Q: What surface of the target, a flavodoxin from Solimonas, is this 91-residue minibinder modelled to cover?

A: A patch toward the C-terminus, formed by helices, a strand and nearby loops. Every structure and every effect on binding described here comes from computation, not experiment.

Q: The target sequence is MKKQLVVFYSRTGATRRLAHRLAERLDADVEEIFELHPRRGILRCVFDALSGHEPDIAAPLFKASDYERVIVGSPVWAGRVASPVRSYLVAYSETFREVSFFCTCYRHGFSAFADMASLCDRLPRATLMVLASATDVGASVALDGFVRQLASARR

The starting binder is MEILEEFYEEAAKLYKKLAKLYEKVKDGKLKIKVKYFLRELENMMDFLEVVKKSDSVSPEYIKEYIKMFKEAFEEILDFIEELKKYIKKNN

This is the structural model for those sequences.
């Protein structure tokens, strides 16, 4: 049984950088979600997120069922989870043992995390929200707090 | 200090509203969303209690959290309106 998998989607790299920093801290495997037919422009991404679109995505390289913990990351657009992340959760979240979430956002991602919890049919153990305006120090403090929450025995 | 008390009271009001609405929700996926927001409100109230007891929290730190809580309250209020619409259609 493998311990941790970080799964994420990133359009411009911000979520990708956070995912890799987190995976290094956790010694986790890393899975990037890829759309089969990628969209152009942020306006289409926002529209798709708002409408609850479920694009076709590439088959994952890692089986989420092999991991004790799956940590799912998304950019947040208009308060909603990115549509490729929605597709992944719809397809694979039934096999998750423990789940946690993270996001990159311009505003707070509370609604996105609520959506992700609903798609997983369970509450996450921990959540991490990193604002676009966050300083490097602020982001590191938030990351450290998240890692500590995941390391806690029961909660 | 008085503004922190106002934020605590608003969080408690939202918690009570959501808890009542939770009793009327039948859809399992929607129940999870309500549970998530209830837990976030509990976390906010717990945080505000810690800050009220501490004399060492900087004004800049407090201001940043007030901004974050205002945004969170707006999102939760929007969710409450959508939840009420759901309940009206399904009851």
């Amino acid at each position: 049984m493998k311990k941790q998998l970080v799964v994420f989607y990133s359009r411009t790299g911000a979520t990708r950088r956070l995912a890799h920093r987190l995976a290094e801290r956790l010694d986790a495997d890393v899975e990037e979600i890829f759309e089969l037919h990628p969209r152009r422009g942020i306006l289409r991404c926002v529209f798709d997120a708002l409408s609850g679109h479920e694009p076709d995505i590439a088959a994952p390289l890692f089986k989420a069922s092999d991991y004790e913990r799956v940590i799912v990351g998304s950019p947040v657009w208009a308060g909603r989870v990115a549509s490729p992340v929605r597709s992944y959760l719809v397809a694979y979240s039934e096999t998750f043992r423990e789940v946690s979430f993270f996001c990159t956002c311009y505003r707070h991602g509370f609604s996105a995390f609520a959506d992700m919890a609903s798609l997983c049919d369970r509450l996450p153990r921990a959540t991490l929200m990193v604002l676009a305006s966050a300083t490097d120090v602020g982001a590191s403090v938030a990351l450290d707090g998240f890692v500590r929450q995941l390391a806690s025995a029961r909660r | 200090m008085e503004i922190l008390e106002e934020f605590y009271e608003e969080a408690a009001k939202l918690y009570k509203k959501l808890a009542k609405l939770y009793e009327k929700v039948k859809d399992g996926k929607l129940k999870i969303k309500v549970k998530y927001f209830l837990r976030e409100l509990e976390n906010m109230m717990d945080f505000l209690e810690v800050v009220k007891k501490s004399d060492s929290v900087s004004p800049e730190y407090i201001k940043e959290y007030i901004k974050m809580f205002k945004e969170a309250f707006e999102e939760i209020l929007d969710f409450i309106e959508e939840l009420k619409k759901y309940i009206k259609k399904n009851n």

How does it sit on the target?

A: It has no reliably predicted placement. It serves as the initial template, the best design so far, against which a variant is compared.

Q: Is Lys29→Thr, in the binder's second helix, a predicted gain, a loss or neutral for binding?

A: A predicted loss. The mutation trades a long, positive side chain for a short, branched one. Neither version docks convincingly, so contacts cannot explain the difference.

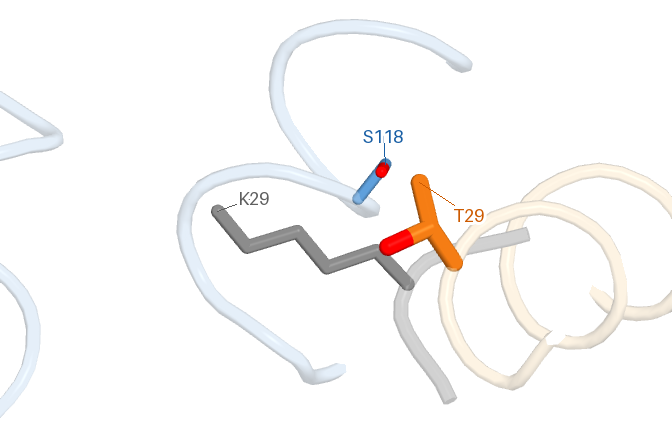
Lys29→Thr beside target Ser118, with the old side chain gray, the new one orange and target residues blue. The close-ups each come from a single predicted structure, whose polar contacts are dashed; only those that persist from model to model count as bonds in the text.

Q: Does Phe37→Gln, in the same helix, make this a weaker binder?

A: Yes, it is predicted to be weaker. A polar amide replaces an aromatic ring, removing nonpolar surface, but with both placements uncertain, no particular contact can be blamed.

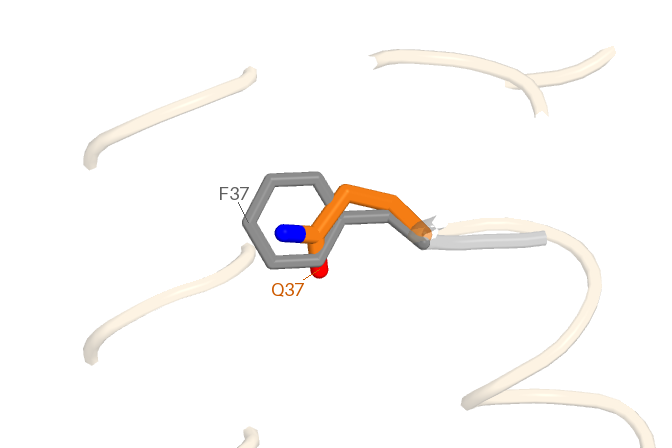
Phe37→Gln, with no target residue near enough to be drawn.

Q: Assume Arg39→Leu is introduced, also in the second helix. Is binding predicted to drop?

A: Yes, it is predicted to drop. Leucine is shorter and uncharged, and the binder still finds no settled position, leaving the cause unclear. The starting design remains the template.

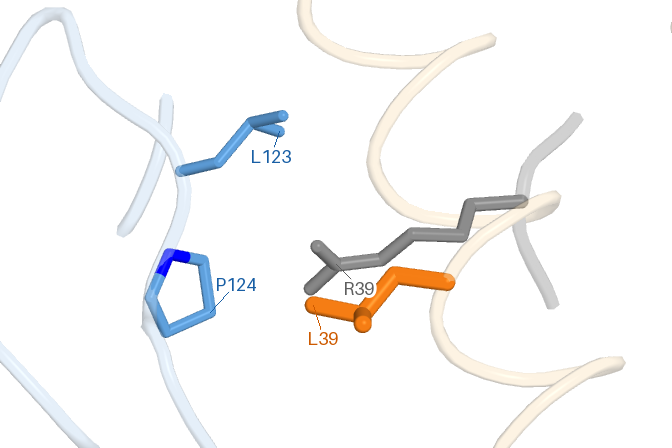
Arg39→Leu beside target Leu123 and Pro124.

Q: Does Tyr36→Phe, on that helix too, gain or lose affinity compared with the template?

A: It gains predicted affinity. The binder now adopts a defined position, with Phe36 resting against the target's Phe113, Ala114, Pro124 and Thr127. Removing the hydroxyl plausibly suits this mostly nonpolar patch, though there is no dependable tyrosine pose to compare. This variant becomes the template.

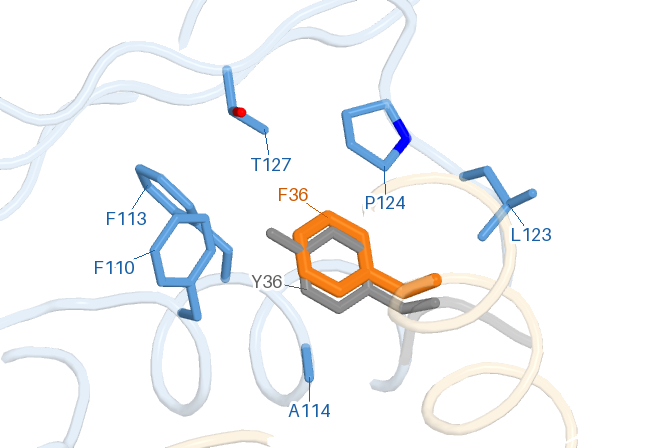
Tyr36→Phe among target Phe113, Ala114, Pro124 and Thr127.

Q: Does Glu75→Tyr, in the binder's third helix, bind more tightly than the template?

A: No, predicted binding is weaker. Glu75 hydrogen-bonds to the target's His108 and Ser111 and to the backbone of Phe110 and Ser111. With tyrosine, the placement becomes uncertain. Backbone NH groups at the start of a helix welcome a carboxylate, which a bulky, neutral ring probably cannot replace.

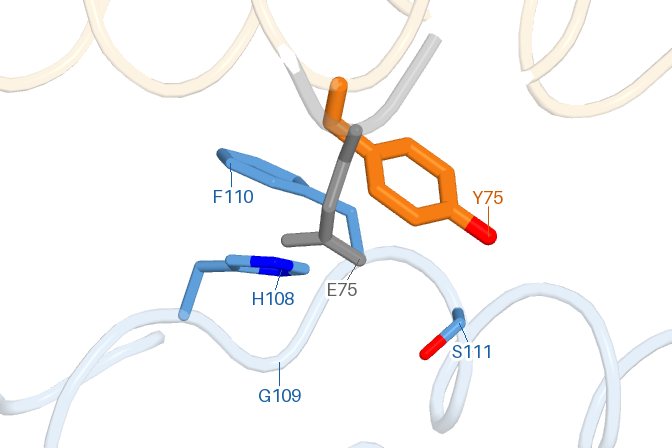
Glu75→Tyr beside target His108, Phe110 and Ser111.

Q: Would you label Lys35→His, in the second helix, a gain, a loss or neutral?

A: A large predicted loss. Lys35 lies against the target's Leu123, whereas the histidine variant has no trustworthy pose. Lysine's flexible hydrocarbon stem may fit there better than a short polar ring, although one contact hardly explains so large an effect.

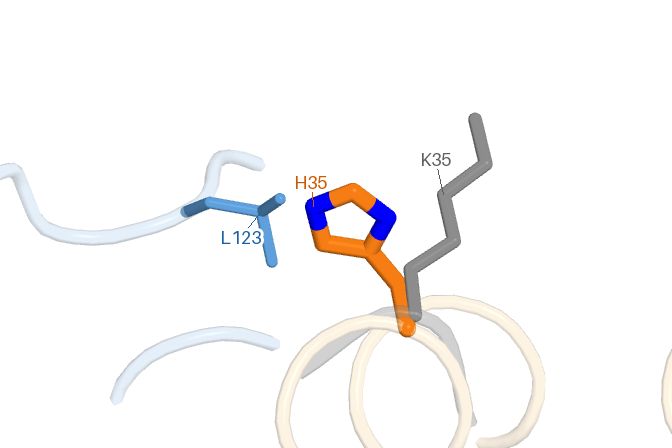
Lys35→His beside target Leu123.

Q: Does Glu74→Gln, in the third helix, weaken binding?

A: No, predicted binding is about unchanged. Glu74 forms a salt bridge with the target's Arg107, while neutral glutamine makes no lasting contact. The bridge apparently adds little, perhaps because water competes for both charges. The template keeps Glu74.

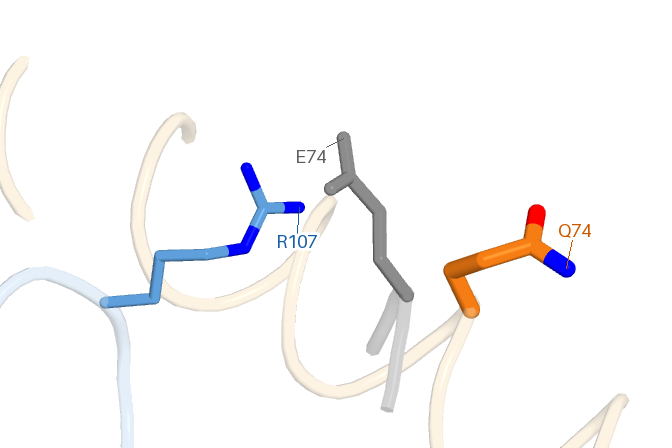
Glu74→Gln beside target Arg107.

Q: Suppose Arg39→Trp is introduced. Is binding predicted to drop?

A: No, it is predicted to rise. Arg39 touches the target's Leu123 and hydrogen-bonds to the backbone of Pro124. Tryptophan gives up that bond but spreads across Leu123, Pro124, Arg125, Ala126 and Thr127, and the binder's Glu40 gains contact with target Phe110. The broad ring probably matters more than greasiness alone, since leucine did not help, albeit in a binder without a settled pose. Trp39 joins the template.

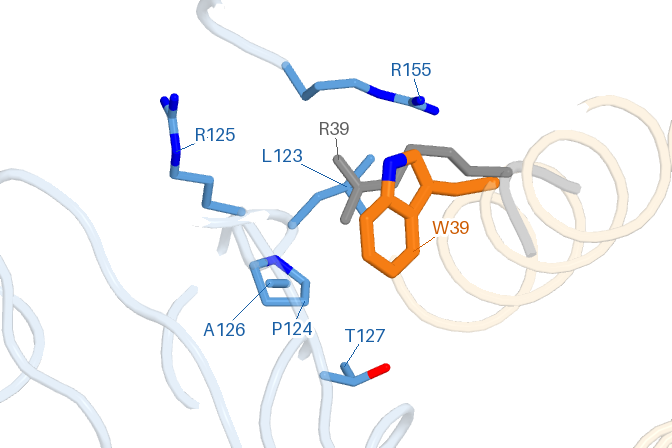
Arg39→Trp along target Leu123 through Thr127.

Q: Does the reversal Phe36→Tyr gain or lose affinity on this template?

A: Neither, as predicted affinity is about conserved. Tyrosine keeps the contacts with the target's Phe113, Ala114, Ala117 and Pro124, dropping only Thr127. The hydroxyl is therefore tolerated here, and phenylalanine's earlier advantage seems to depend on context, possibly fading once Trp39 helps hold the binder. Phe36 stays.

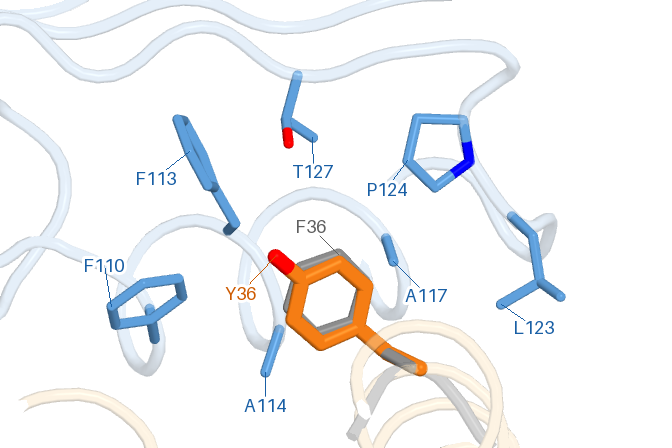
Phe36→Tyr among target Phe113, Ala114, Ala117, Pro124 and Thr127.

Q: Does the Phe36→Met variant bind more tightly than the template?

A: No, it is predicted to bind more weakly. Methionine reaches much the same patch, exchanging target Thr127 for Leu123, but the binder's third helix rearranges its contacts. Met68 and Ala72 pick up target Met129 and His108 respectively, while Glu71 loses His108, and Glu75 loses its packing against Phe110 and its bond to the Ser111 backbone. A rigid aromatic ring may seat the binder better than a flexible chain.

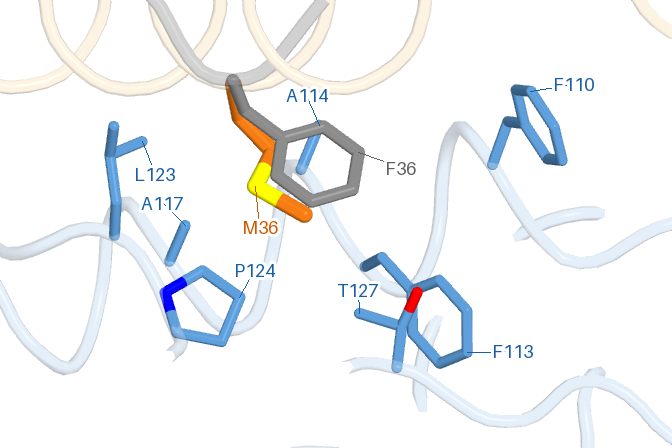
Phe36→Met among target Phe113, Ala114, Ala117, Leu123 and Pro124.

Q: Is Glu75→Asp a gain, a loss or neutral?

A: A large predicted gain. Aspartate gives up the bond to the target's Ser111 side chain, keeps the one to His108, and bonds to the backbone of both Phe110 and Ser111, where glutamate in this template reaches only the latter. Elsewhere, the binder's Tyr61 bonds to target Asp144, Glu64 meets Val141 and Met68 meets Met129, though Glu71 leaves His108. The same charge on a shorter stem probably lets the third helix settle closer. Asp75 is carried forward.

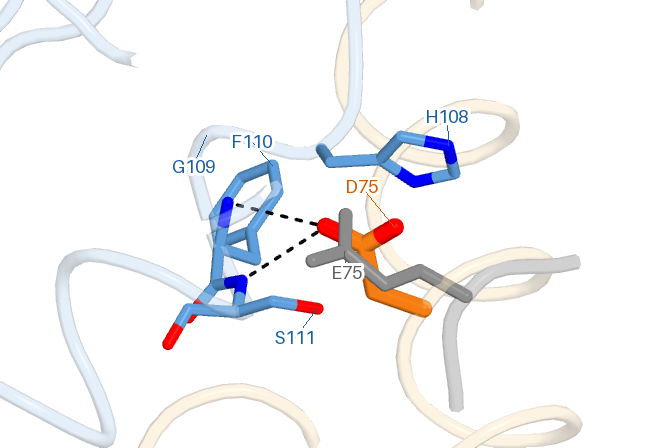
Glu75→Asp beside target His108, Phe110 and Ser111.

Q: Does Asp75→Ser make this a weaker binder?

A: Yes, weaker in the prediction. Serine only grazes the target's His108, Phe110 and Ser111. The binder's Glu71 gains a bond to the His108 backbone, but Met68 loses target Leu131. Smallness alone seems insufficient, and the site appears to favor a carboxylate with the right reach.

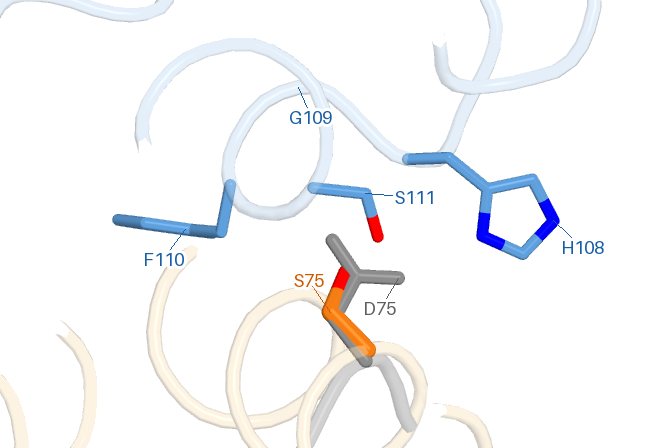
Asp75→Ser beside target His108, Phe110 and Ser111.

Q: With Glu40→Asp in the second helix, is binding predicted to drop?

A: Yes, it is predicted to drop sharply. Glu40 leans on the target's Phe110 and hydrogen-bonds to Thr127, and with aspartate the binder no longer docks reliably. The charge is the same, so length is the likely issue: the shortening that helps at position 75 may leave these partners out of reach.

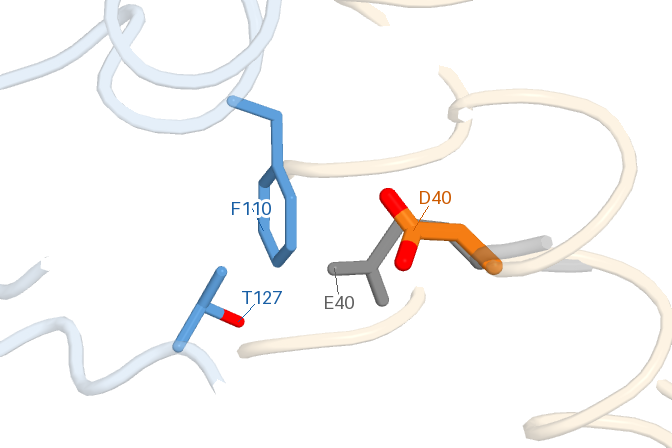
Glu40→Asp beside target Phe110 and Thr127.

Q: Does Glu71→Tyr, in the third helix, gain or lose affinity?

A: Neither, with predicted affinity roughly level. Both side chains rest on the target's Phe110 and Leu131. Glutamate's hydrocarbon stem may already supply the useful packing, so the template keeps it.

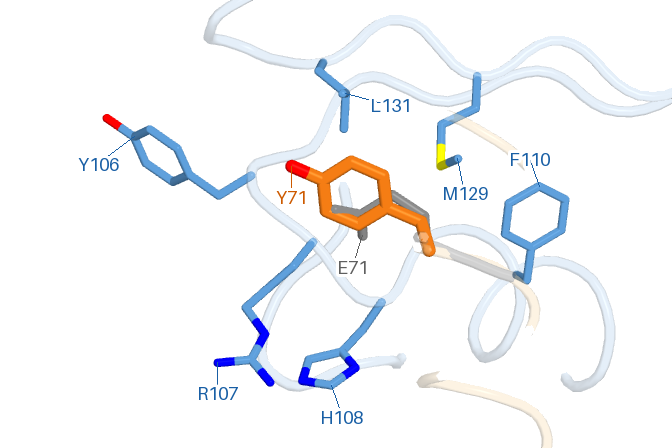
Glu71→Tyr beside target Phe110 and Leu131.

Q: Does Tyr65→Arg, in the same helix, bind more tightly than the template?

A: Yes, it is predicted to bind more tightly. Tyr65 just brushes the target's Val141 and Gly145, and arginine makes no persistent contact. The binder's Tyr61 exchanges its bond to target Asp144 for packing against Gly145, and Glu64 gains Ala142. Any benefit seems indirect, and these contacts do not fully explain it. Arg65 enters the template.

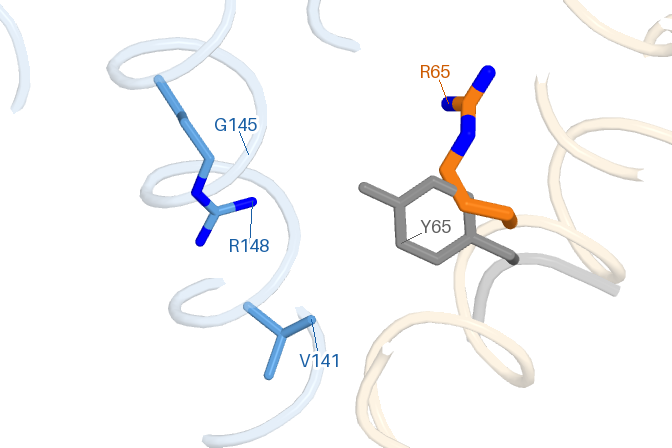
Tyr65→Arg near target Val141, Gly145 and Arg148.

Q: Which design is best overall?

A: The one carrying Tyr36→Phe + Arg39→Trp + Tyr65→Arg + Glu75→Asp. It has a confidently modelled interface and is predicted to bind far better than the start.

Its sequence is MEILEEFYEEAAKLYKKLAKLYEKVKDGKLKIKVKFFLWELENMMDFLEVVKKSDSVSPEYIKERIKMFKEAFEDILDFIEELKKYIKKNN

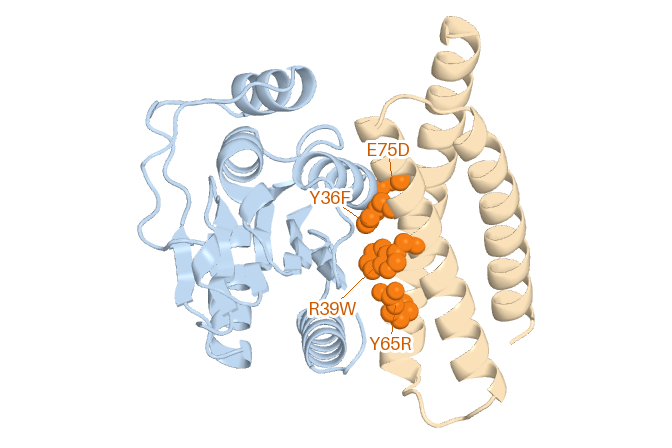
The whole final complex, with the target pale blue, the binder pale orange and side chains differing from the start as orange spheres.

Q: What does this target want from a binder?

A: On the binder's second helix, the predictions favor an aromatic ring at 36 against target Phe113, Ala114, Ala117 and Pro124, a broad tryptophan at 39 along Leu123 through Thr127, and a full-length glutamate at 40 reaching Phe110 and Thr127. On the third helix, they favor aspartate at 75, bonding to target His108 and the backbone of Phe110 and Ser111. Arginine is preferred to tyrosine at 65, while 71 and 74 tolerate the substitutions tried.

They disfavor histidine at 35, methionine at 36, aspartate at 40, and tyrosine or serine at 75. Threonine at 29, glutamine at 37 and leucine at 39 also fare worse, though only the unsettled starting design supports that comparison.